# Minibinder design against a bacterial thiol-disulfide isomerase or thioredoxin

Target sequence: MKSLLSLLFIITLSSSTFGQDVLPKMQIETLDGDNISLSSISEDDQLVIVSLWATWCVPCKNELDAINDVYDDWVDETKVKLYAISVDDSRTVKRVRPLVSGKGWEFEVLLDTNSDLKRQLNAPTIPVTLLVRNNKILYRHSGYTPGSEDELYEKIIELSK

Starting binder: MPFSYYEYYFYYLMYRNKELFREFKEIVRYLRKKYPNSEEYRFFYYMLERYREFKVWYKRNVA

Co-folded model of the target and the binder:
């Protein structure tokens, strides 16, 4: 009797801790005000970097600056694309376009103004960096310290073979 | 113009020469790993930040 209860508890606990394996089915806003299907960014075997950031997040901006320094090389080597998805809300979303323009970031920028994506990814803190292909999350990392982009690069190379 | 003559010359060379910029990034990476608290690291990181500003300025005003 006790061993059956313990086994059922272990099974249900394991099921409840199962992580997010795919990007959620949702629309996402472009910087130009259009809505696209989130799954469309990684179609046709396209490897993408998804980076959750905000204009007020210093480590997020440090990571994206560091990636932008090498982004043309990464694109040339692997055809990877980066989508930087802002979680700025209605109070701060107007800061996104001028910041991106002033930084000269070359990758794509999307908007999660209502935090729907952030919430569905179970991302309580930013930055969060994902590698995604065919809507499947293949790699996930939280936080940034200077040089962390080297580990991301190695993972991109690994996944591109 | 917001860049000194030597800044403009050096950053322009990096802008035109990917290999030179790659070598510069390797120096920054080396200093970060080996000498993270050095004046040399601080100065090279400052130059990297200035180069990011140069690229934006150059594309807008010259190219």
């Amino acid at each position: 009797m006790k061993s059956l209860l313990s086994l059922l508890f272990i099974i249900t606990l394991s099921s409840s801790t199962f992580g997010q394996d795919v990007l959620p089915k949702m629309q996402i806003e472009t910087l130009d005000g259009d809505n696209i299907s989130l799954s469309s960014i990684s179609e046709d075997d396209q490897l993408v970097i998804v980076s959750l950031w905000a204009t007020w997040c210093v480590p997020c901006k440090n990571e994206l600056d560091a990636i932008n320094d090498v982004y043309d090389d990464w694109v040339d080597e692997t055809k990877v694309k980066l989508y930087a998805i802002s979680v700025d809300d209605s109070r701060t979303v107007k800061r996104v376009r001028p910041l991106v323009s002033g930084k000269g970031w070359e990758f794509e920028v999307l908007l999660d103004t209502n935090s729907d994506l952030k919430r569905q990814l179970n991302a309580p803190t930013i930055p969060v960096t994902l590698l995604v292909r065919n809507n499947k999350i293949l790699y996930r990392h939280s936080g940034y310290t200077p040089g962390s982009e080297d580990e991301l690069y190695e993972k991109i190379i690994e996944l591109s073979k | 113009m917001p860049f000194s003559y030597y800044e403009y010359y050096f950053y322009y060379l990096m802008y035109r020469n990917k290999e030179l910029f790659r070598e510069f990034k390797e120096i920054v990476r080396y200093l970060r790993k080996k000498y993270p608290n050095s004046e040399e690291y601080r100065f090279f990181y400052y130059m990297l930040e200035r180069y990011r500003e140069f690229k934006v300025w150059y594309k807008r005003n010259v190219a």

Every structure and binding effect described here is a computational prediction, not a measurement.

## Helix 3 and the acidic surface

The Glu39Pro variant is set against its parent, the best design so far, and its predicted binding is about the same. Neither side chain makes steady target contact from this position in binder helix 3. Elsewhere, binder Lys55 gains a salt bridge to target Asp69, and binder Lys25 leaves target Val70. The starting design remains the parent.

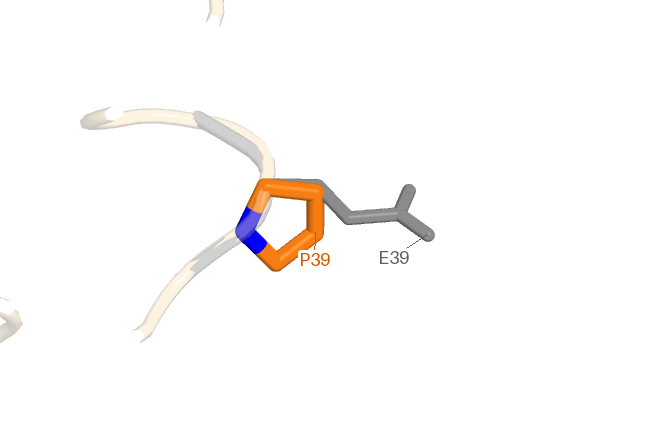
Glu39Pro, with the old side chain gray and the new one orange; target residues, blue when drawn, are too distant to appear. In every panel, a dashed line is a polar contact in that particular model; only those that persist from model to model count as bonds in the text.

Arg52Leu greatly weakens predicted binding. In the parent, Arg52 of helix 3 rests against target Asp65 and forms a salt bridge with target Asp69. The variant has no reliable pose, plausibly because leucine offers these carboxylates no opposite charge.

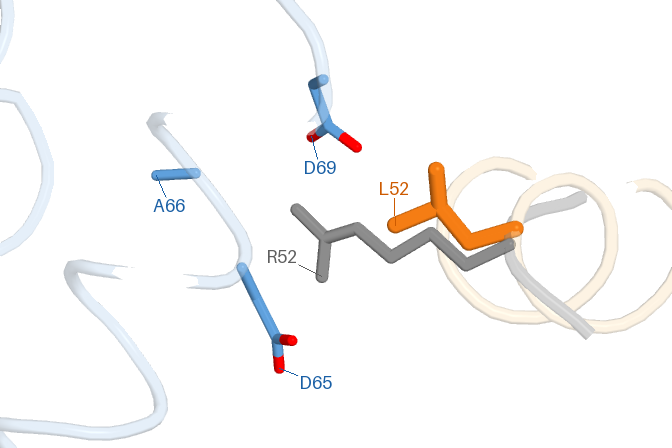
Arg52Leu, overlaid on the parent's pose beside target Asp65, Ala66 and Asp69.

## Helix 2 and its neighbours

Arg22Lys, Arg29Glu and Lys55Arg together give a predicted regression from the parent. Binder Arg29 originally pairs with target Asp150, while binder Arg22 and Lys55 only graze target Asp73 and Asp69, respectively. The variant cannot be placed with confidence. Repulsion between the new glutamate and target Asp150 is a possible cause, but the changes are not separated.

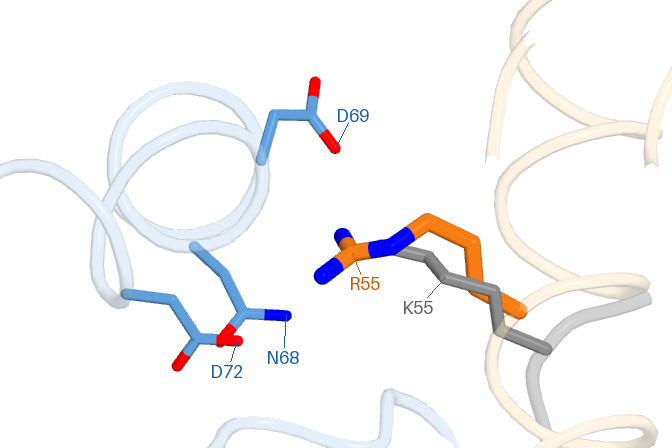
Lys55Arg beside target Asn68, Asp69 and Asp72.

Here is what Lys25Tyr, Lys34His and Met47Leu do to this binder: they raise predicted affinity greatly. Binder Lys25 hydrogen-bonds to the backbone of target Asp69 and touches target Val70, whereas Tyr25 lies against both. Binder positions 34 and 47 make no steady contact before or after. Binder Arg32 gains contact with target Gly147 and a salt bridge to target Glu149, while binder Lys18 loses its bridge to target Asp76. The ring's broad packing surface may help, though no single change can be credited. All three carry forward into the new parent.

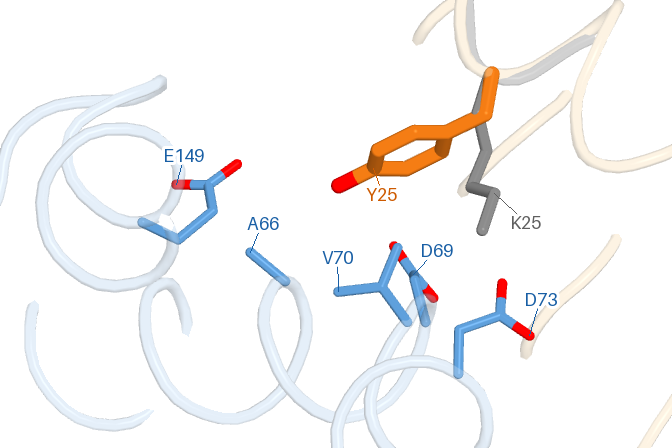
Lys25Tyr among target Ala66, Asp69, Val70, Asp73 and Glu149.

The variant with Lys18Glu, Phe21Thr and Arg32Ala is compared with this parent, and its modelled binding is far inferior. Binder position 18 loses its salt bridge to target Asp72, and position 21 its packing against target Asp69. Binder Ala32 still touches target Pro146 but gives up Gly147 and the bridges to Glu149 and Asp150. Binder Lys33 picks up target Gly147 and Asp150, while binder Tyr25 leaves target Val70. Removing positive charge opposite so many acids probably contributes.

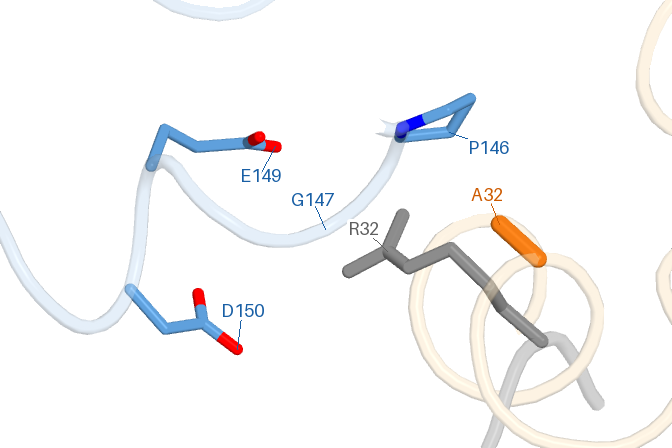
Arg32Ala beside target Pro146, Gly147, Glu149 and Asp150.

Arg32Asn alone weakens computed binding. The arginine lies along target Pro146 and Gly147 and pairs with target Glu149 and Asp150. The shorter, neutral asparagine only hydrogen-bonds to the backbone of that proline. A new hydrogen bond from binder Tyr25 to target Glu149 apparently does not make up the difference.

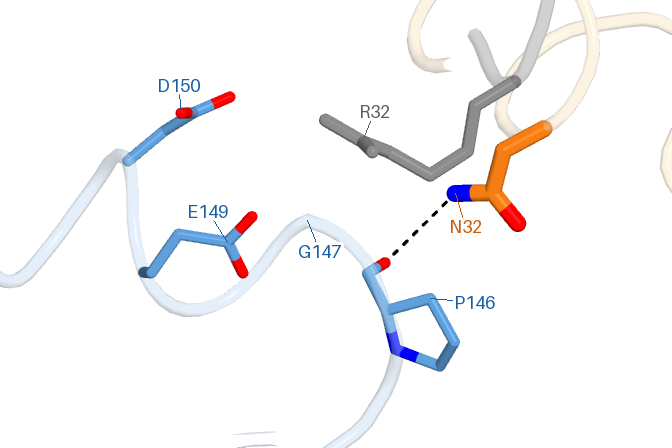
Arg32Asn beside target Pro146, Gly147, Glu149 and Asp150.

## Across helices 2 and 3

Lys18Arg, Arg22Met and Arg52Leu amount to a large predicted step back. The parent's residues form salt bridges with target Asp72, Asp73 and Asp69, respectively, and the variant finds no dependable pose. Arg52Leu is damaging by itself in the starting design, so this says little about the other two changes.

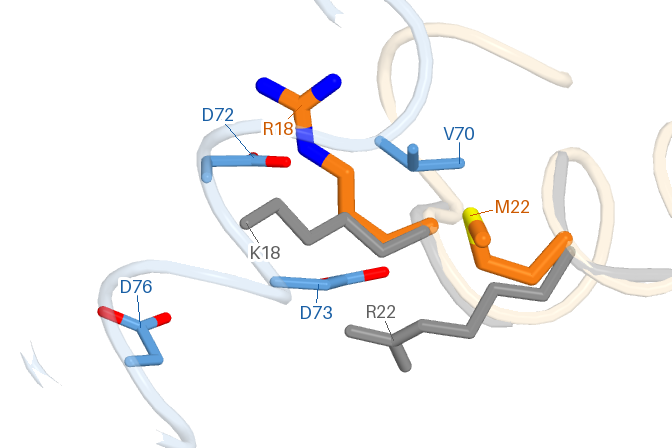
Lys18Arg and Arg22Met, overlaid on the parent's pose near target Asp72, Asp73 and Asp76.

As for Arg52Tyr, it sharply lowers expected affinity. The arginine's contacts with target Asp65 and Asp69 give way to an uncertain pose. Bulk and a hydroxyl seem to be no substitute for positive charge here.

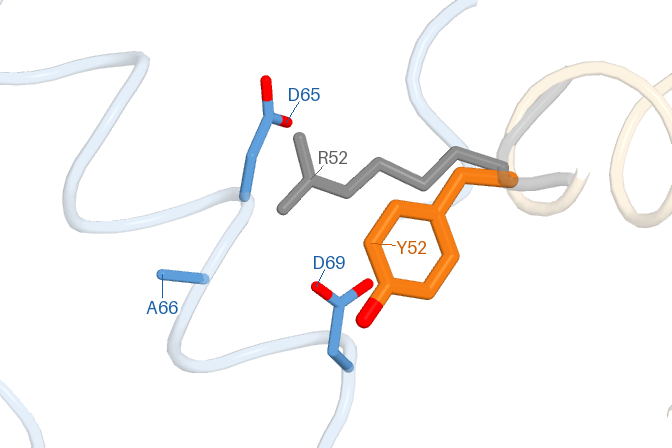
Arg52Tyr, overlaid on the parent's pose beside target Asp65, Ala66 and Asp69.

Set against the parent, the variant with Tyr25Phe, Leu48Val and Lys59Gln is predicted to bind far less well. Beforehand, binder Tyr25 covers target Asp69 and Val70, binder Leu48 brushes target Asp69, and binder Lys59 pairs with target Glu106. Without a trustworthy pose afterwards, the losses of hydroxyl, bulk and charge cannot be told apart.

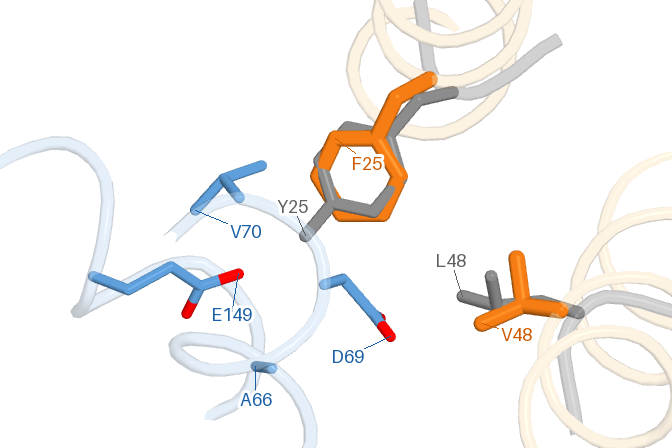
Tyr25Phe and Leu48Val near target Ala66, Asp69, Val70 and Glu149.

Arg60Trp has essentially no effect on predicted binding and is not kept. The arginine hydrogen-bonds to the backbone and side chain of target Ser101, which tryptophan hardly reaches. The bridge from binder Lys59 to target Glu106 also disappears, suggesting that this end of helix 3 contributes little.

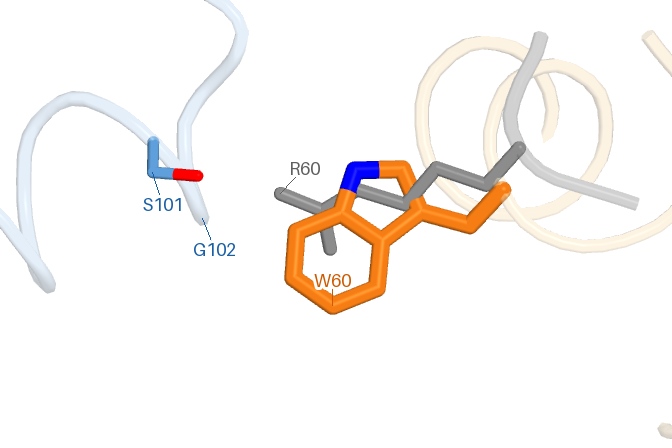
Arg60Trp beside target Ser101 and Gly102.

## Helix 1 and the periphery

Tyr9Ser registers as a predicted improvement on the parent. Neither residue holds steady contact with the target from helix 1, so the contacts do not explain the gain. Ser9 carries forward into the new parent.

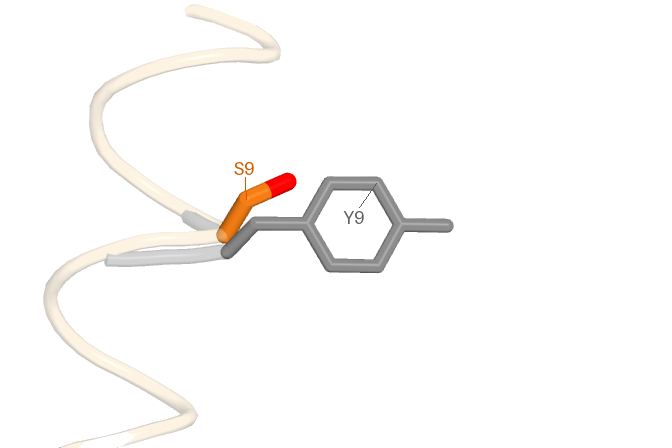
Tyr9Ser, with no target residue close enough to draw.

What Tyr12Arg does is leave computed affinity about where it is. This helix 1 position has no lasting target contact with either side chain, and the parent stays.

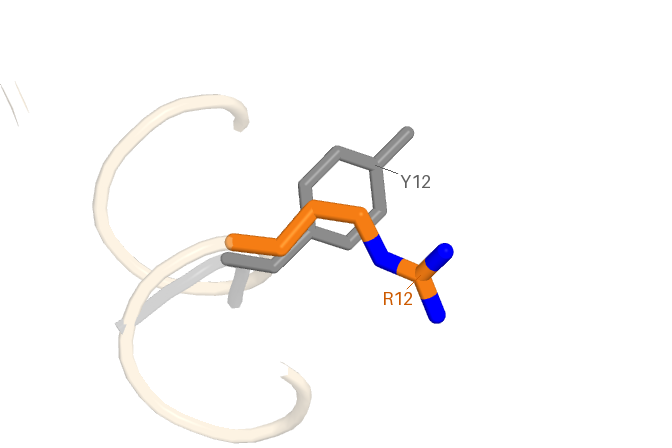
Tyr12Arg, with no target residue in drawing range.

The variant with Met1Ser, Phe10Leu and Arg42Asp is practically indistinguishable from the parent in modelled binding. These positions lie in the binder's opening loop, helix 1 and helix 3, and none engages the target steadily before or after. The changes are not retained.

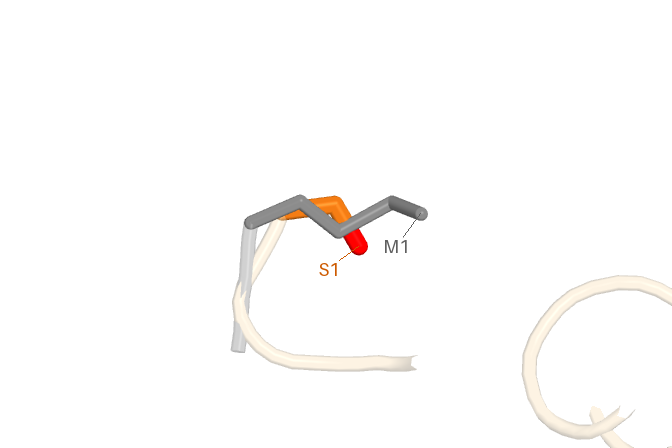
Met1Ser, with no target residue near enough to show.

## Around target Asp69 and Asp150

Arg52Ala severely weakens predicted binding. In this parent, Arg52 bridges to both target Asp65 and Asp69. Alanine merely touches the latter, and the binder shifts. Binder Lys18, Phe21 and Arg22 leave target Asp72, Asp69 and Asp73 to rest against target Asp76, Asp73 and Glu77, respectively. The arginine therefore appears to help hold helix 2 in register as well.

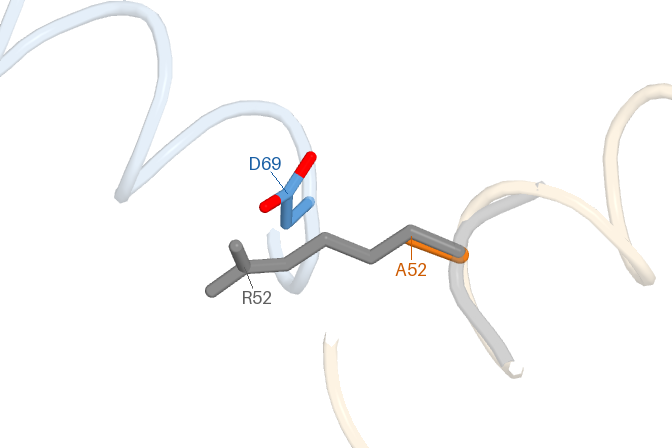
Arg52Ala beside target Asp69, with the parent overlaid on the new pose.

Phe21Tyr marks a large predicted regression. Binder Phe21 sits against target Asp69, whereas the tyrosine variant has no convincing pose. The only addition is a hydroxyl, which may lack room or be costly to bury.

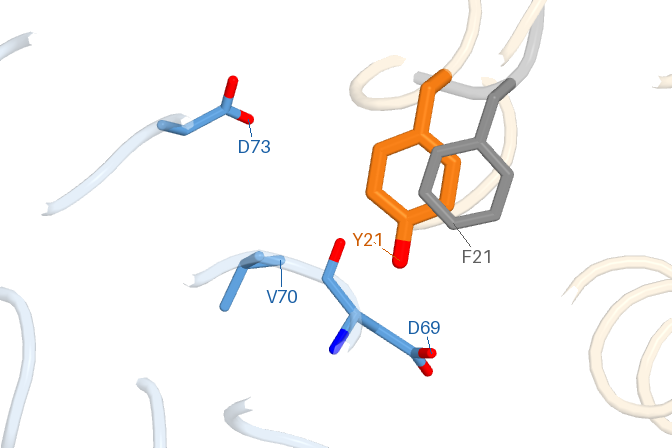
Phe21Tyr beside target Asp69, Val70 and Asp73.

Here is what Tyr25Arg does: it lowers expected affinity. Arginine keeps the tyrosine's contact with target Val70 but loses the packing against target Asp69. Despite the nearby acids, this position seems better served by the tyrosine ring than by another positive charge.

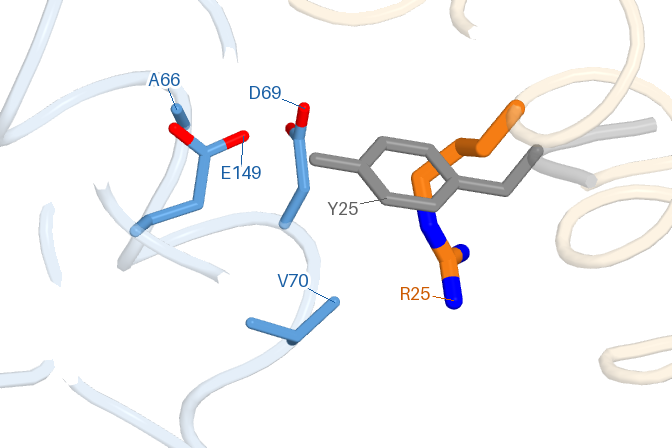
Tyr25Arg among target Ala66, Asp69, Val70 and Glu149.

Compared with the parent, the Arg29Ala variant has inferior predicted binding. Binder Arg29 both lies against target Asp150 and forms a salt bridge with it. Alanine makes no steady contact, and losing that pairing probably accounts for the decline.

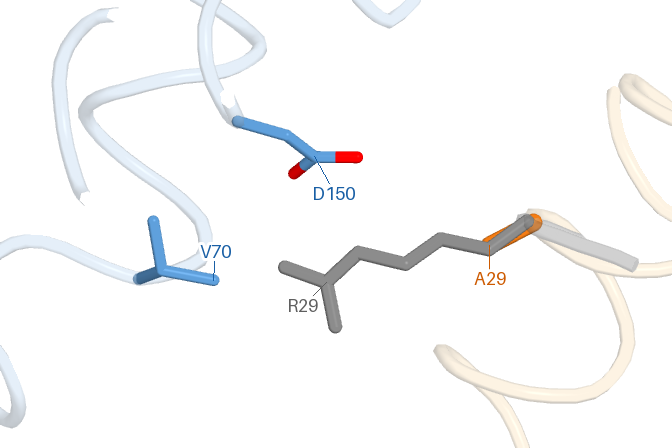
Arg29Ala near target Val70 and Asp150.

Tyr25Phe, Arg29Val and Arg52Glu together greatly weaken modelled binding. In the parent, Tyr25 meets target Asp69 and Val70, Arg29 pairs with target Asp150, and Arg52 with target Asp65 and Asp69. The variant cannot be reliably placed. Its glutamate would plausibly repel those last aspartates, though each change's share is unknown.

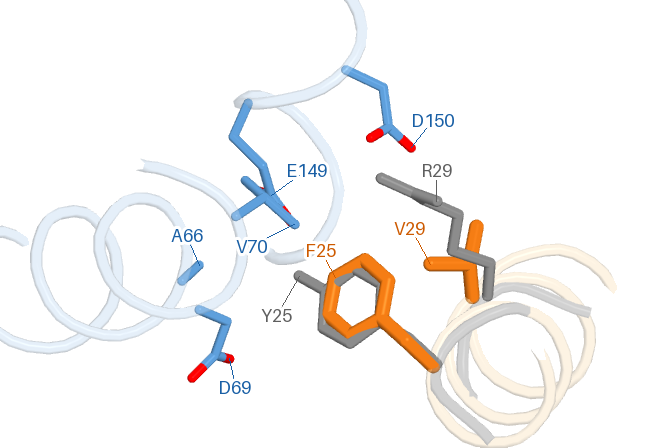
Tyr25Phe and Arg29Val, overlaid on the parent's pose near target Asp69, Val70 and Asp150.

## The whole interface

The best design carries Tyr9Ser, Lys25Tyr, Lys34His and Met47Leu. It is predicted to bind far better than the starting design, with a confidently modelled interface.

Final binder: MPFSYYEYSFYYLMYRNKELFREFYEIVRYLRKHYPNSEEYRFFYYLLERYREFKVWYKRNVA

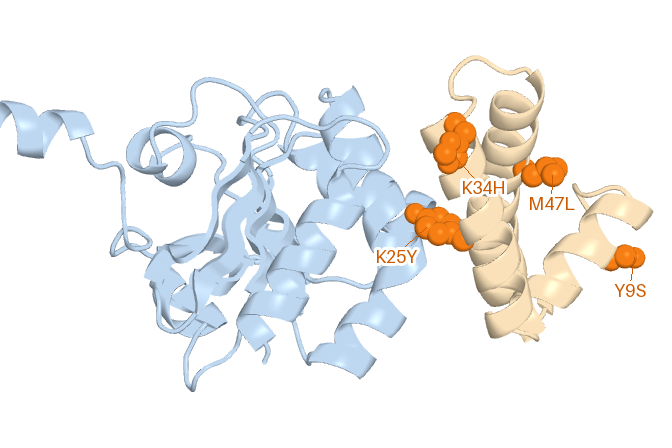
The final complex, with the target pale blue, the binder pale orange and side chains that differ from the start as orange spheres.

The predictions favor long, positively charged side chains facing the target's acids. The clearest case is binder Arg52, opposite target Asp65 and Asp69, where leucine, tyrosine and alanine are each very costly. Arginine is also preferred at binder position 29, against target Asp150, and at position 32, against target Pro146, Gly147 and Asp150. Binder Lys18 and Arg22 add salt bridges at target Asp72 and Asp73, although neither is tested alone.

Amid these charges, the predictions favor aromatic packing: binder Phe21 against target Asp69, and binder Tyr25 against target Asp69 and Val70. They also favor serine at binder position 9, for reasons the contacts do not reveal. They argue against a hydroxyl on binder Phe21, arginine at binder position 25, and removing the charge at 29, 32 or 52. Glutamate at binder positions 18, 29 or 52 also looks unfavorable, though that evidence comes only from combined changes.